How do you grip a protein surface where greasy side chains lie right beside charged and polar ones? A binder has to cover the hydrocarbon while leaving the polar groups either a partner or access to water. That is the problem posed by our site on the small subunit of 3-isopropylmalate dehydratase.

Here is the target: MKIWRYGDNIDTDMLFPGKYVYTCSIAEEIKPHLLEDLDPSFSKNVKEGDIIIAGKNFGCGSSREQPVIGLKAVGIKTVIAISYARIFYRSAINQGLFLIECPEAVEAYSDGDKVEIDMENGKIFVGNKTFIFPKLPEQIIAIRDAGGLLEYTRQKLKKR

And here is our starting design, a helical minibinder of 63 residues: PSEFAPMFREMAANPALRGYLEALKEQFAEEAEATLAQLPPEEREALSREVKLIIADFDKALQ

Computed backbone of the complex, before any changes:
Amino acid sequence: MKIWRYGDNIDTDMLFPGKYVYTCSIAEEIKPHLLEDLDPSFSKNVKEGDIIIAGKNFGCGSSREQPVIGLKAVGIKTVIAISYARIFYRSAINQGLFLIECPEAVEAYSDGDKVEIDMENGKIFVGNKTFIFPKLPEQIIAIRDAGGLLEYTRQKLKKR
Amino acid sequence: PSEFAPMFREMAANPALRGYLEALKEQFAEEAEATLAQLPPEEREALSREVKLIIADFDKALQ
Repeated sequence: MKIWRYGDNIDTDMLFPGKYVYTCSIAEEIKPHLLEDLDPSFSKNVKEGDIIIAGKNFGCGSSREQPVIGLKAVGIKTVIAISYARIFYRSAINQGLFLIECPEAVEAYSDGDKVEIDMENGKIFVGNKTFIFPKLPEQIIAIRDAGGLLEYTRQKLKKR
Repeated sequence: PSEFAPMFREMAANPALRGYLEALKEQFAEEAEATLAQLPPEEREALSREVKLIIADFDKALQ
């Protein structure tokens, strides 16, 4: 597991360049261009289970779906940041990317620290320190895995 | 009430999760409207009934 550390005001163009917005709409088209301008090594080296740590106002800028689609597709399931732009926060939640707002964990992180996330108990471990965040209800995981609340509901109705 | 009502109340009571709950409602409502418009009549009624229950549970929790 690798920690991808960035700073404040990481906007949607830094996450996914605007020049591709009208030509890249599916995950396979989006993935090669993730963080292309900010960190060209990201799309090439990111692996399933990697974590992004960022500062204030993560996801600021225009409302786009491609950054979230791409981050999930390359295996980023969780972001830890000081704060999030409201529009990005809603987009990530709608698509099942978990955003953890934990300023204390971000401020405690130093390059090379081990980071572990206990989603079941709502804990983040940074080096030898422990931080708490509100855990999501277990039913939310099932809803996300089904493809959303509507799809989950349709599957339940078909089972009778 | 739907099976989701206890979860919605739990999330609405937690400030850190309330934004998630609001986003979930918005997505659900949009997808439900689109899906119901395209379903055959025989399938539409059962889903519409469940959608109405779930929306009511969202609204009650977010009051």

Every structure and outcome here is a model's prediction, plausible but untested by experiment. Each step makes one swap in the parent sequence, meaning the best design so far.

We begin with E31K, in the binder's second helix, where the glutamate lies against the target's Leu150. If E31K is engineered into this binder, the target is predicted to find it an essentially unchanged partner. Lysine rests on the same leucine, which suggests that this contact uses the carbon stem of the side chain, whatever the charge at its tip. We keep the parent sequence.

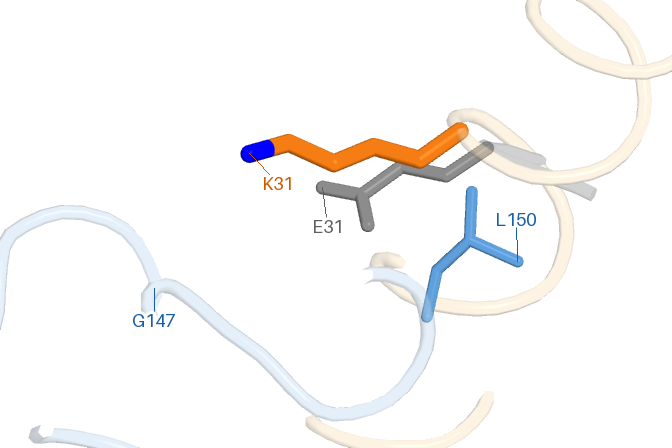
E31K is shown beside the target's Gly147 and Leu150, with the old side chain gray, the new one orange and target residues blue. These views use one predicted model apiece and draw its polar contacts as dashes; the text follows the consensus of the predictions, so the two can differ.

E31Q replaces that same glutamate, next to the target's Leu150, with a neutral amide. The E31Q variant roughly keeps its predicted affinity. Glutamine also touches Leu150, so charge seems to matter little here in this background. Glu31 stays.

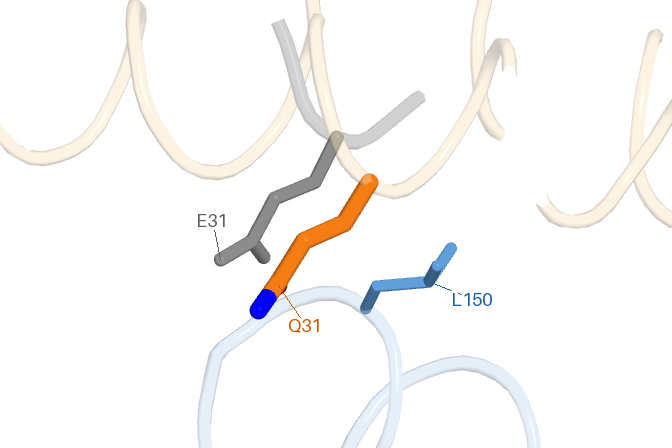
E31Q is shown with the target's Leu150.

Over in the third helix, A46V enlarges an alanine that only grazes the target's Leu157. According to the structural model, A46V leaves binding about where it was. Valine gets no better hold on the leucine. Elsewhere, the binder's Ala23 and Glu26 pick up the target's Tyr89 and Arg86, respectively, while its Leu47 loses Leu157. These shifts bring no evident net benefit, and the swap is dropped.

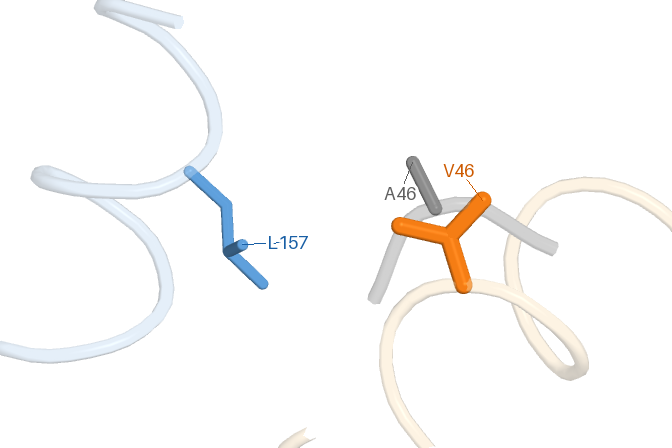
A46V is shown with the target's Leu157.

Now to the first helix and M7F. The methionine lies across the target's Pro137, Gln139 and Ile140. With M7F built in, the target is expected to find the binder a looser partner. Phenylalanine touches the same residues, so the contacts alone don't explain the loss. Perhaps a broad, rigid ring fits less comfortably than a flexible chain. We keep Met7.

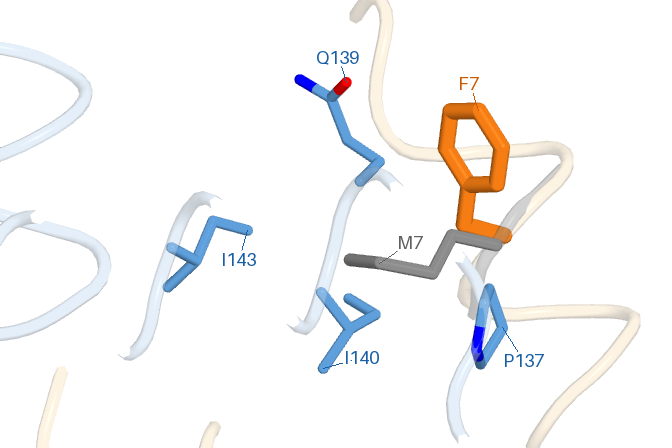
M7F is shown among the target's Pro137, Gln139, Ile140 and Ile143.

Q27T puts a short, branched, polar residue in the second helix, where glutamine meets the target's Asn94. The Q27T variant holds about the same computed affinity. Threonine still meets Asn94 and finds no new partner, which may be why so little changes. The parent sequence stands.

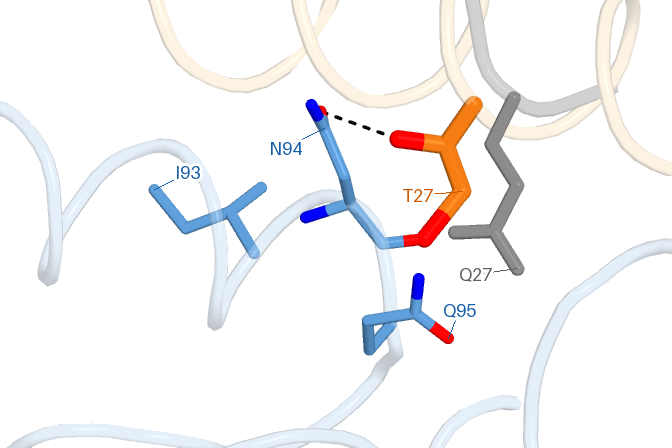
Q27T is shown near the target's Ile93, Asn94 and Gln95.

With M7A, we trim the methionine that touches the target's Pro137, Gln139 and Ile140 down to a methyl group. According to the model, binding is largely unaffected. Alanine keeps Pro137 and Ile140 but gives up Gln139. The binder's Phe8 now reaches Ile140, while its Tyr20, Leu24 and Glu31 lose touch with the target's Ile140, Leu149 and Leu150, respectively. Position 7 apparently tolerates less bulk more easily than more, but the swap is not carried forward.

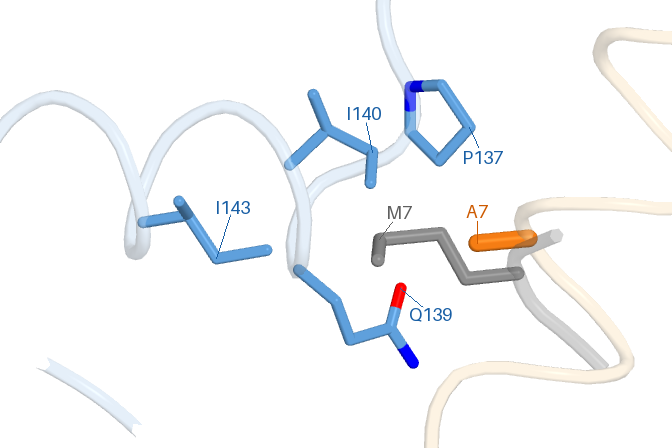
M7A is shown among the target's Pro137, Gln139, Ile140 and Ile143.

The next step is E26M, at a second-helix glutamate that just brushes the target's Arg90. If we introduce E26M, the target is predicted to find much the same partner. Methionine does settle against Arg90, but that contact may only make up for removing a negative charge near an arginine. Glu26 remains.

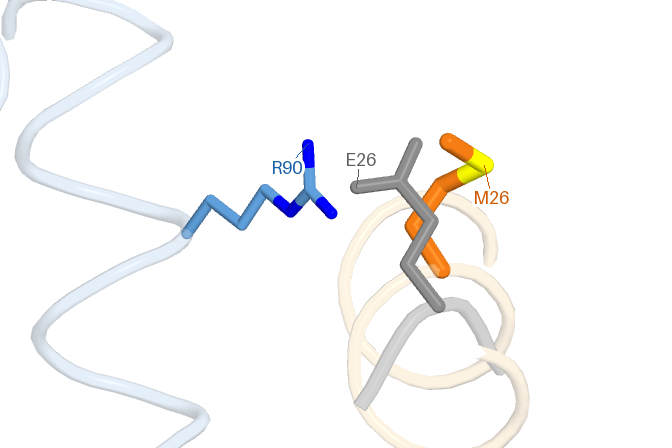
E26M is shown with the target's Arg90.

Q27I exchanges the glutamine beside the target's Asn94 for a branched hydrocarbon. The Q27I variant gains a great deal of predicted affinity. Isoleucine retains Asn94 and also reaches the target's Arg90 and Ile93, probably burying nonpolar surface against that isoleucine and the arginine's stem. Remember that threonine, branched in the same way, made no real difference. The likely requirement is therefore a larger, wholly nonpolar side chain. This variant becomes the parent sequence.

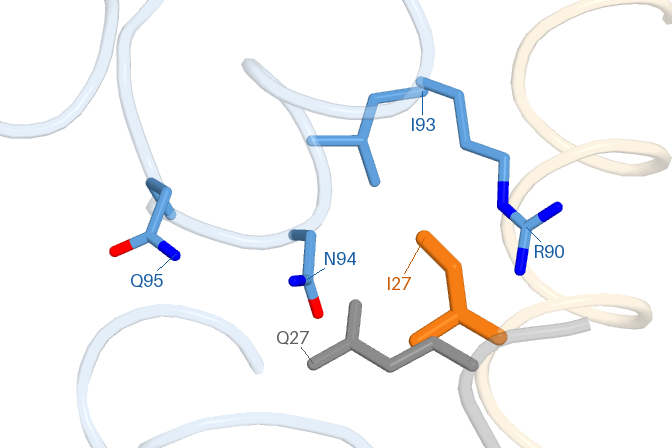
Q27I is shown with the target's Arg90, Ile93, Asn94 and Gln95.

One helical turn away, A23K lengthens an alanine that, in this parent sequence, only skims the target's Ile93. According to the model, A23K sharply decreases binding. Lysine makes fuller contact with Ile93, so more contact is not automatically useful. A plausible cost is its positive charge, brought close to a nonpolar patch and to the target's Arg90. We discard the swap.

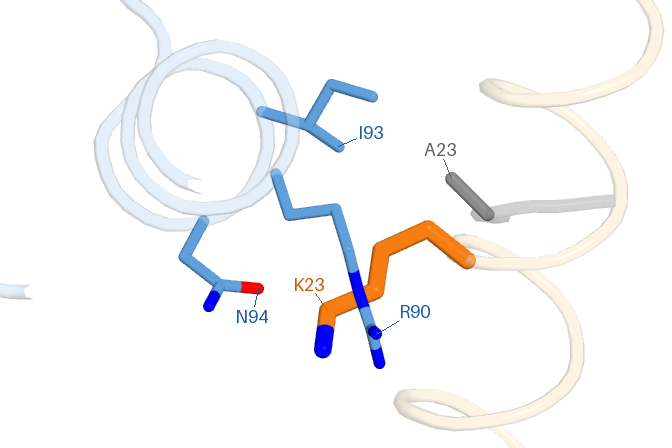
A23K is shown near the target's Arg90, Ile93 and Asn94.

Along the same helix, F28M replaces a ring that sits on the target's Leu149 and Leu150. If F28M is engineered in, the target is expected to hold the binder about as tightly as before. Methionine covers both leucines. Meanwhile, the binder's Leu47 gains the target's Thr153, and its Glu31 and Thr35 lose Leu150 and Arg154, respectively. A sizeable hydrophobic group seems sufficient here, aromatic or otherwise. Phe28 stays.

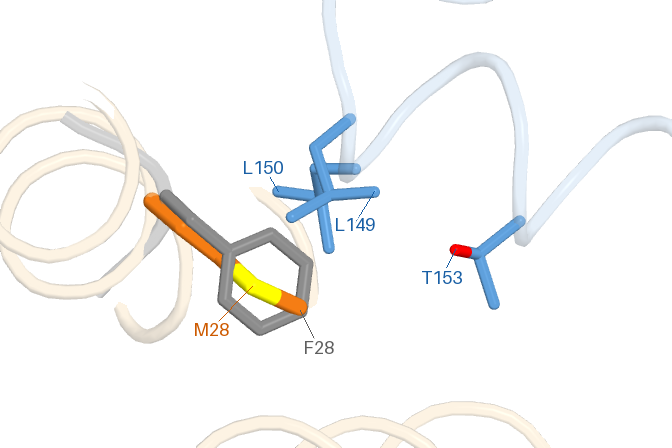
F28M is shown with the target's Leu149, Leu150 and Thr153.

Now consider Y20V, near the start of the second helix. The tyrosine touches the target's Tyr89, Ile93, Leu136 and Ile140. The Y20V variant suffers a large loss of predicted affinity. Valine reaches only Tyr89, and a new salt bridge from the binder's Glu22 to the target's Arg86 does not rescue the design. It probably takes a large side chain to span this hydrophobic patch, so we retain Tyr20.

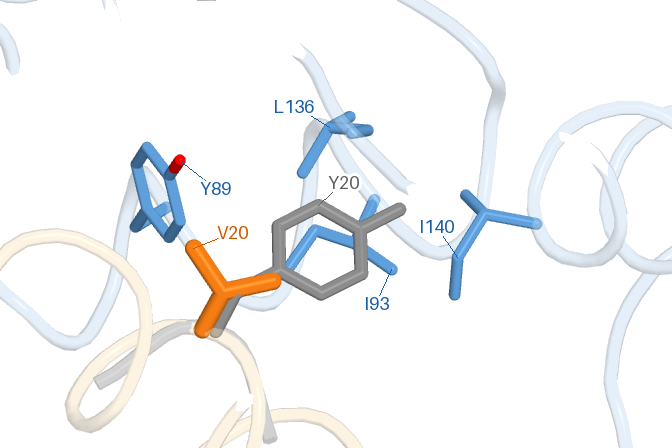
Y20V is shown among the target's Tyr89, Ile93, Leu136 and Ile140.

A23V returns us to the alanine at the edge of the target's Ile93. According to the structural model, A23V increases binding. Valine nestles against the target's Tyr89, Arg90 and Ile93, although the binder's Leu24 slips away from Leu149. Taken with the lysine result, this suggests a space that welcomes compact hydrocarbon but dislikes a long, positive side chain. The parent sequence now carries Q27I and A23V.

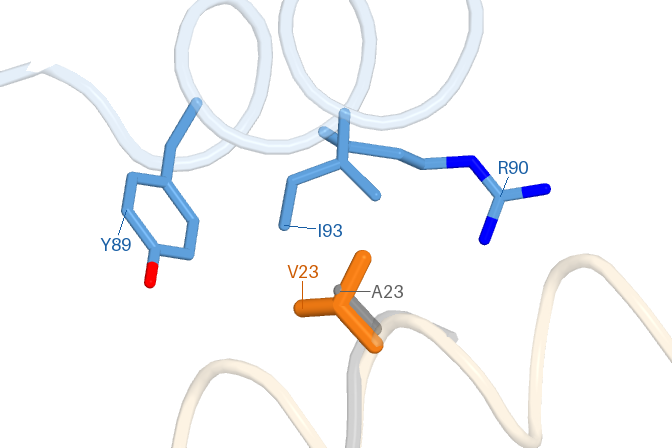
A23V is shown with the target's Tyr89, Arg90 and Ile93.

E26D shortens the binder's Glu26 by one methylene. In the current parent sequence, that glutamate forms salt bridges with the target's Arg86 and Arg90. If E26D goes in, the target is predicted to find a looser partner. Aspartate keeps Arg86 but loses Arg90, and since the charge is the same, reach is the likely issue. Methionine was tolerated earlier, but in a design where Glu26 had no such bridges to lose. We keep the glutamate.

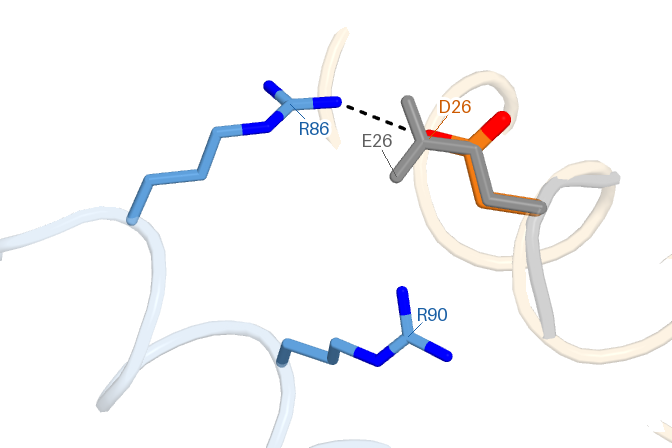
E26D is shown with the target's Arg86 and Arg90.

In the loop before the second helix, A16E adds a charge where alanine rests on the target's Pro134. The A16E variant more or less keeps its modelled affinity. Glutamate touches the same proline, and its carboxylate presumably stays in water. We leave the parent sequence alone.

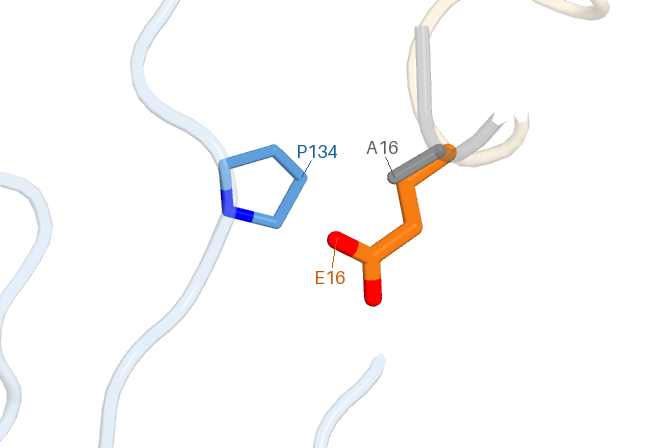
A16E is shown with the target's Pro134.

E31K now comes up in the background of Ile27 and Val23, with the glutamate again lying against the target's Leu150. According to the model, E31K increases binding here. Lysine trades the leucine contact for a hydrogen bond to the target's Asn94, a bond it did not make in our first step. The intervening swaps may have seated the helix so that Asn94 is within reach, though we cannot credit either one alone. E31K joins the parent sequence.

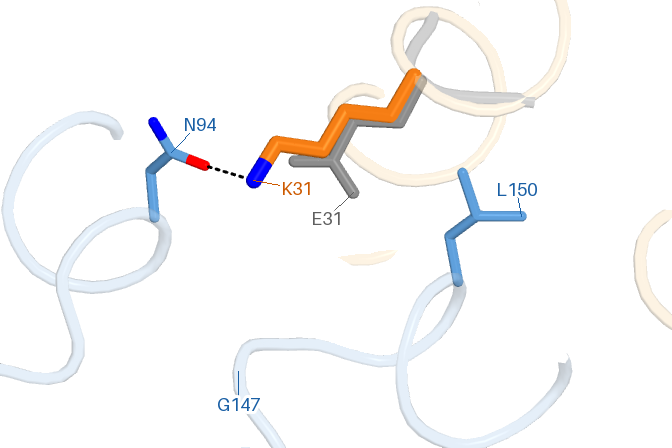
E31K is shown with the target's Asn94, Gly147 and Leu150.

E33R reverses the charge of a second-helix glutamate that has no lasting contact with the target. The E33R variant is computed to have about the same affinity. Arginine finds no steady partner either, probably because it lies away from the interface. The binder's Glu3 makes additional contact with the target's Lys156, to no clear effect, and the swap is not kept.

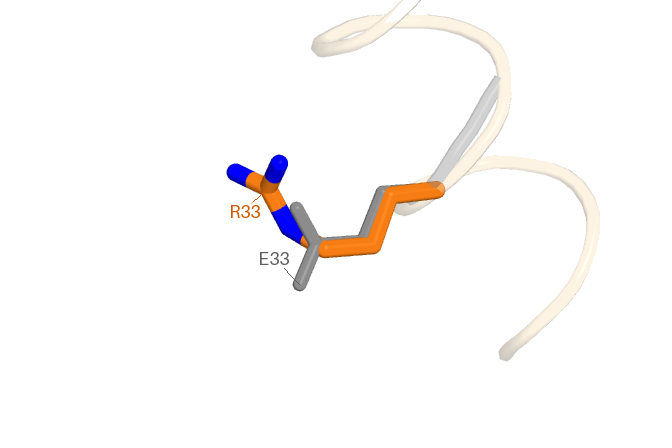
E33R is shown with no target residue close enough to be drawn.

So the best design carries A23V, Q27I and E31K. It is predicted to bind far better than the starting design, and the model is confident about its interface.

Here is its sequence: PSEFAPMFREMAANPALRGYLEVLKEIFAEKAEATLAQLPPEEREALSREVKLIIADFDKALQ

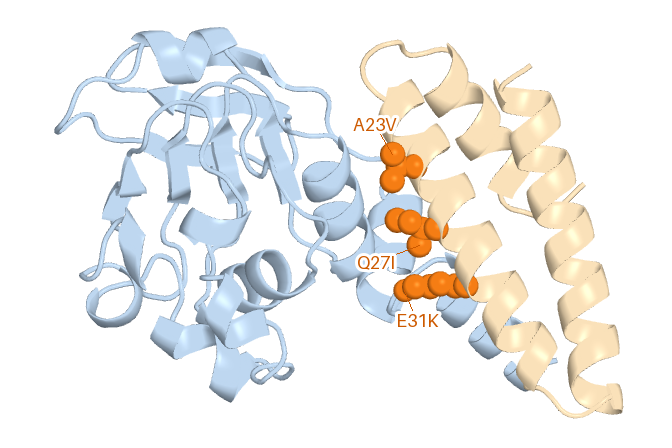
The whole final complex is shown with the target pale blue, the binder pale orange and the side chains that differ from the start as orange spheres.

What, then, does this target want? The predictions favor a nonpolar face on the binder's second helix, gathered around the target's Ile93. That means a large ring like tyrosine at position 20, a compact valine at 23 and an isoleucine at 27. Around that face, they favor polar side chains with reach: glutamate at 26 for the target's Arg86 and Arg90, and, once the nonpolar face is in place, lysine at 31 for Asn94. At 28, either phenylalanine or methionine can cover the target's Leu149 and Leu150.

The modelled interface also includes residues that these steps never vary. The binder's Phe4, Met11, Leu24, Leu47, Ile54 and Phe58 extend the hydrophobic contact, while its Glu3, Glu30 and Glu50 pair with the target's Lys156, Arg90 and Arg160, respectively.

The predictions argue against shrinking the binder's Tyr20, putting lysine at 23, shortening Glu26 or placing phenylalanine at 7. They are largely indifferent to the swaps tried at the fringe, at 16, 33 and 46. And they favor revisiting a polar swap after the nearby packing changes, because the same side chain can then find a different partner.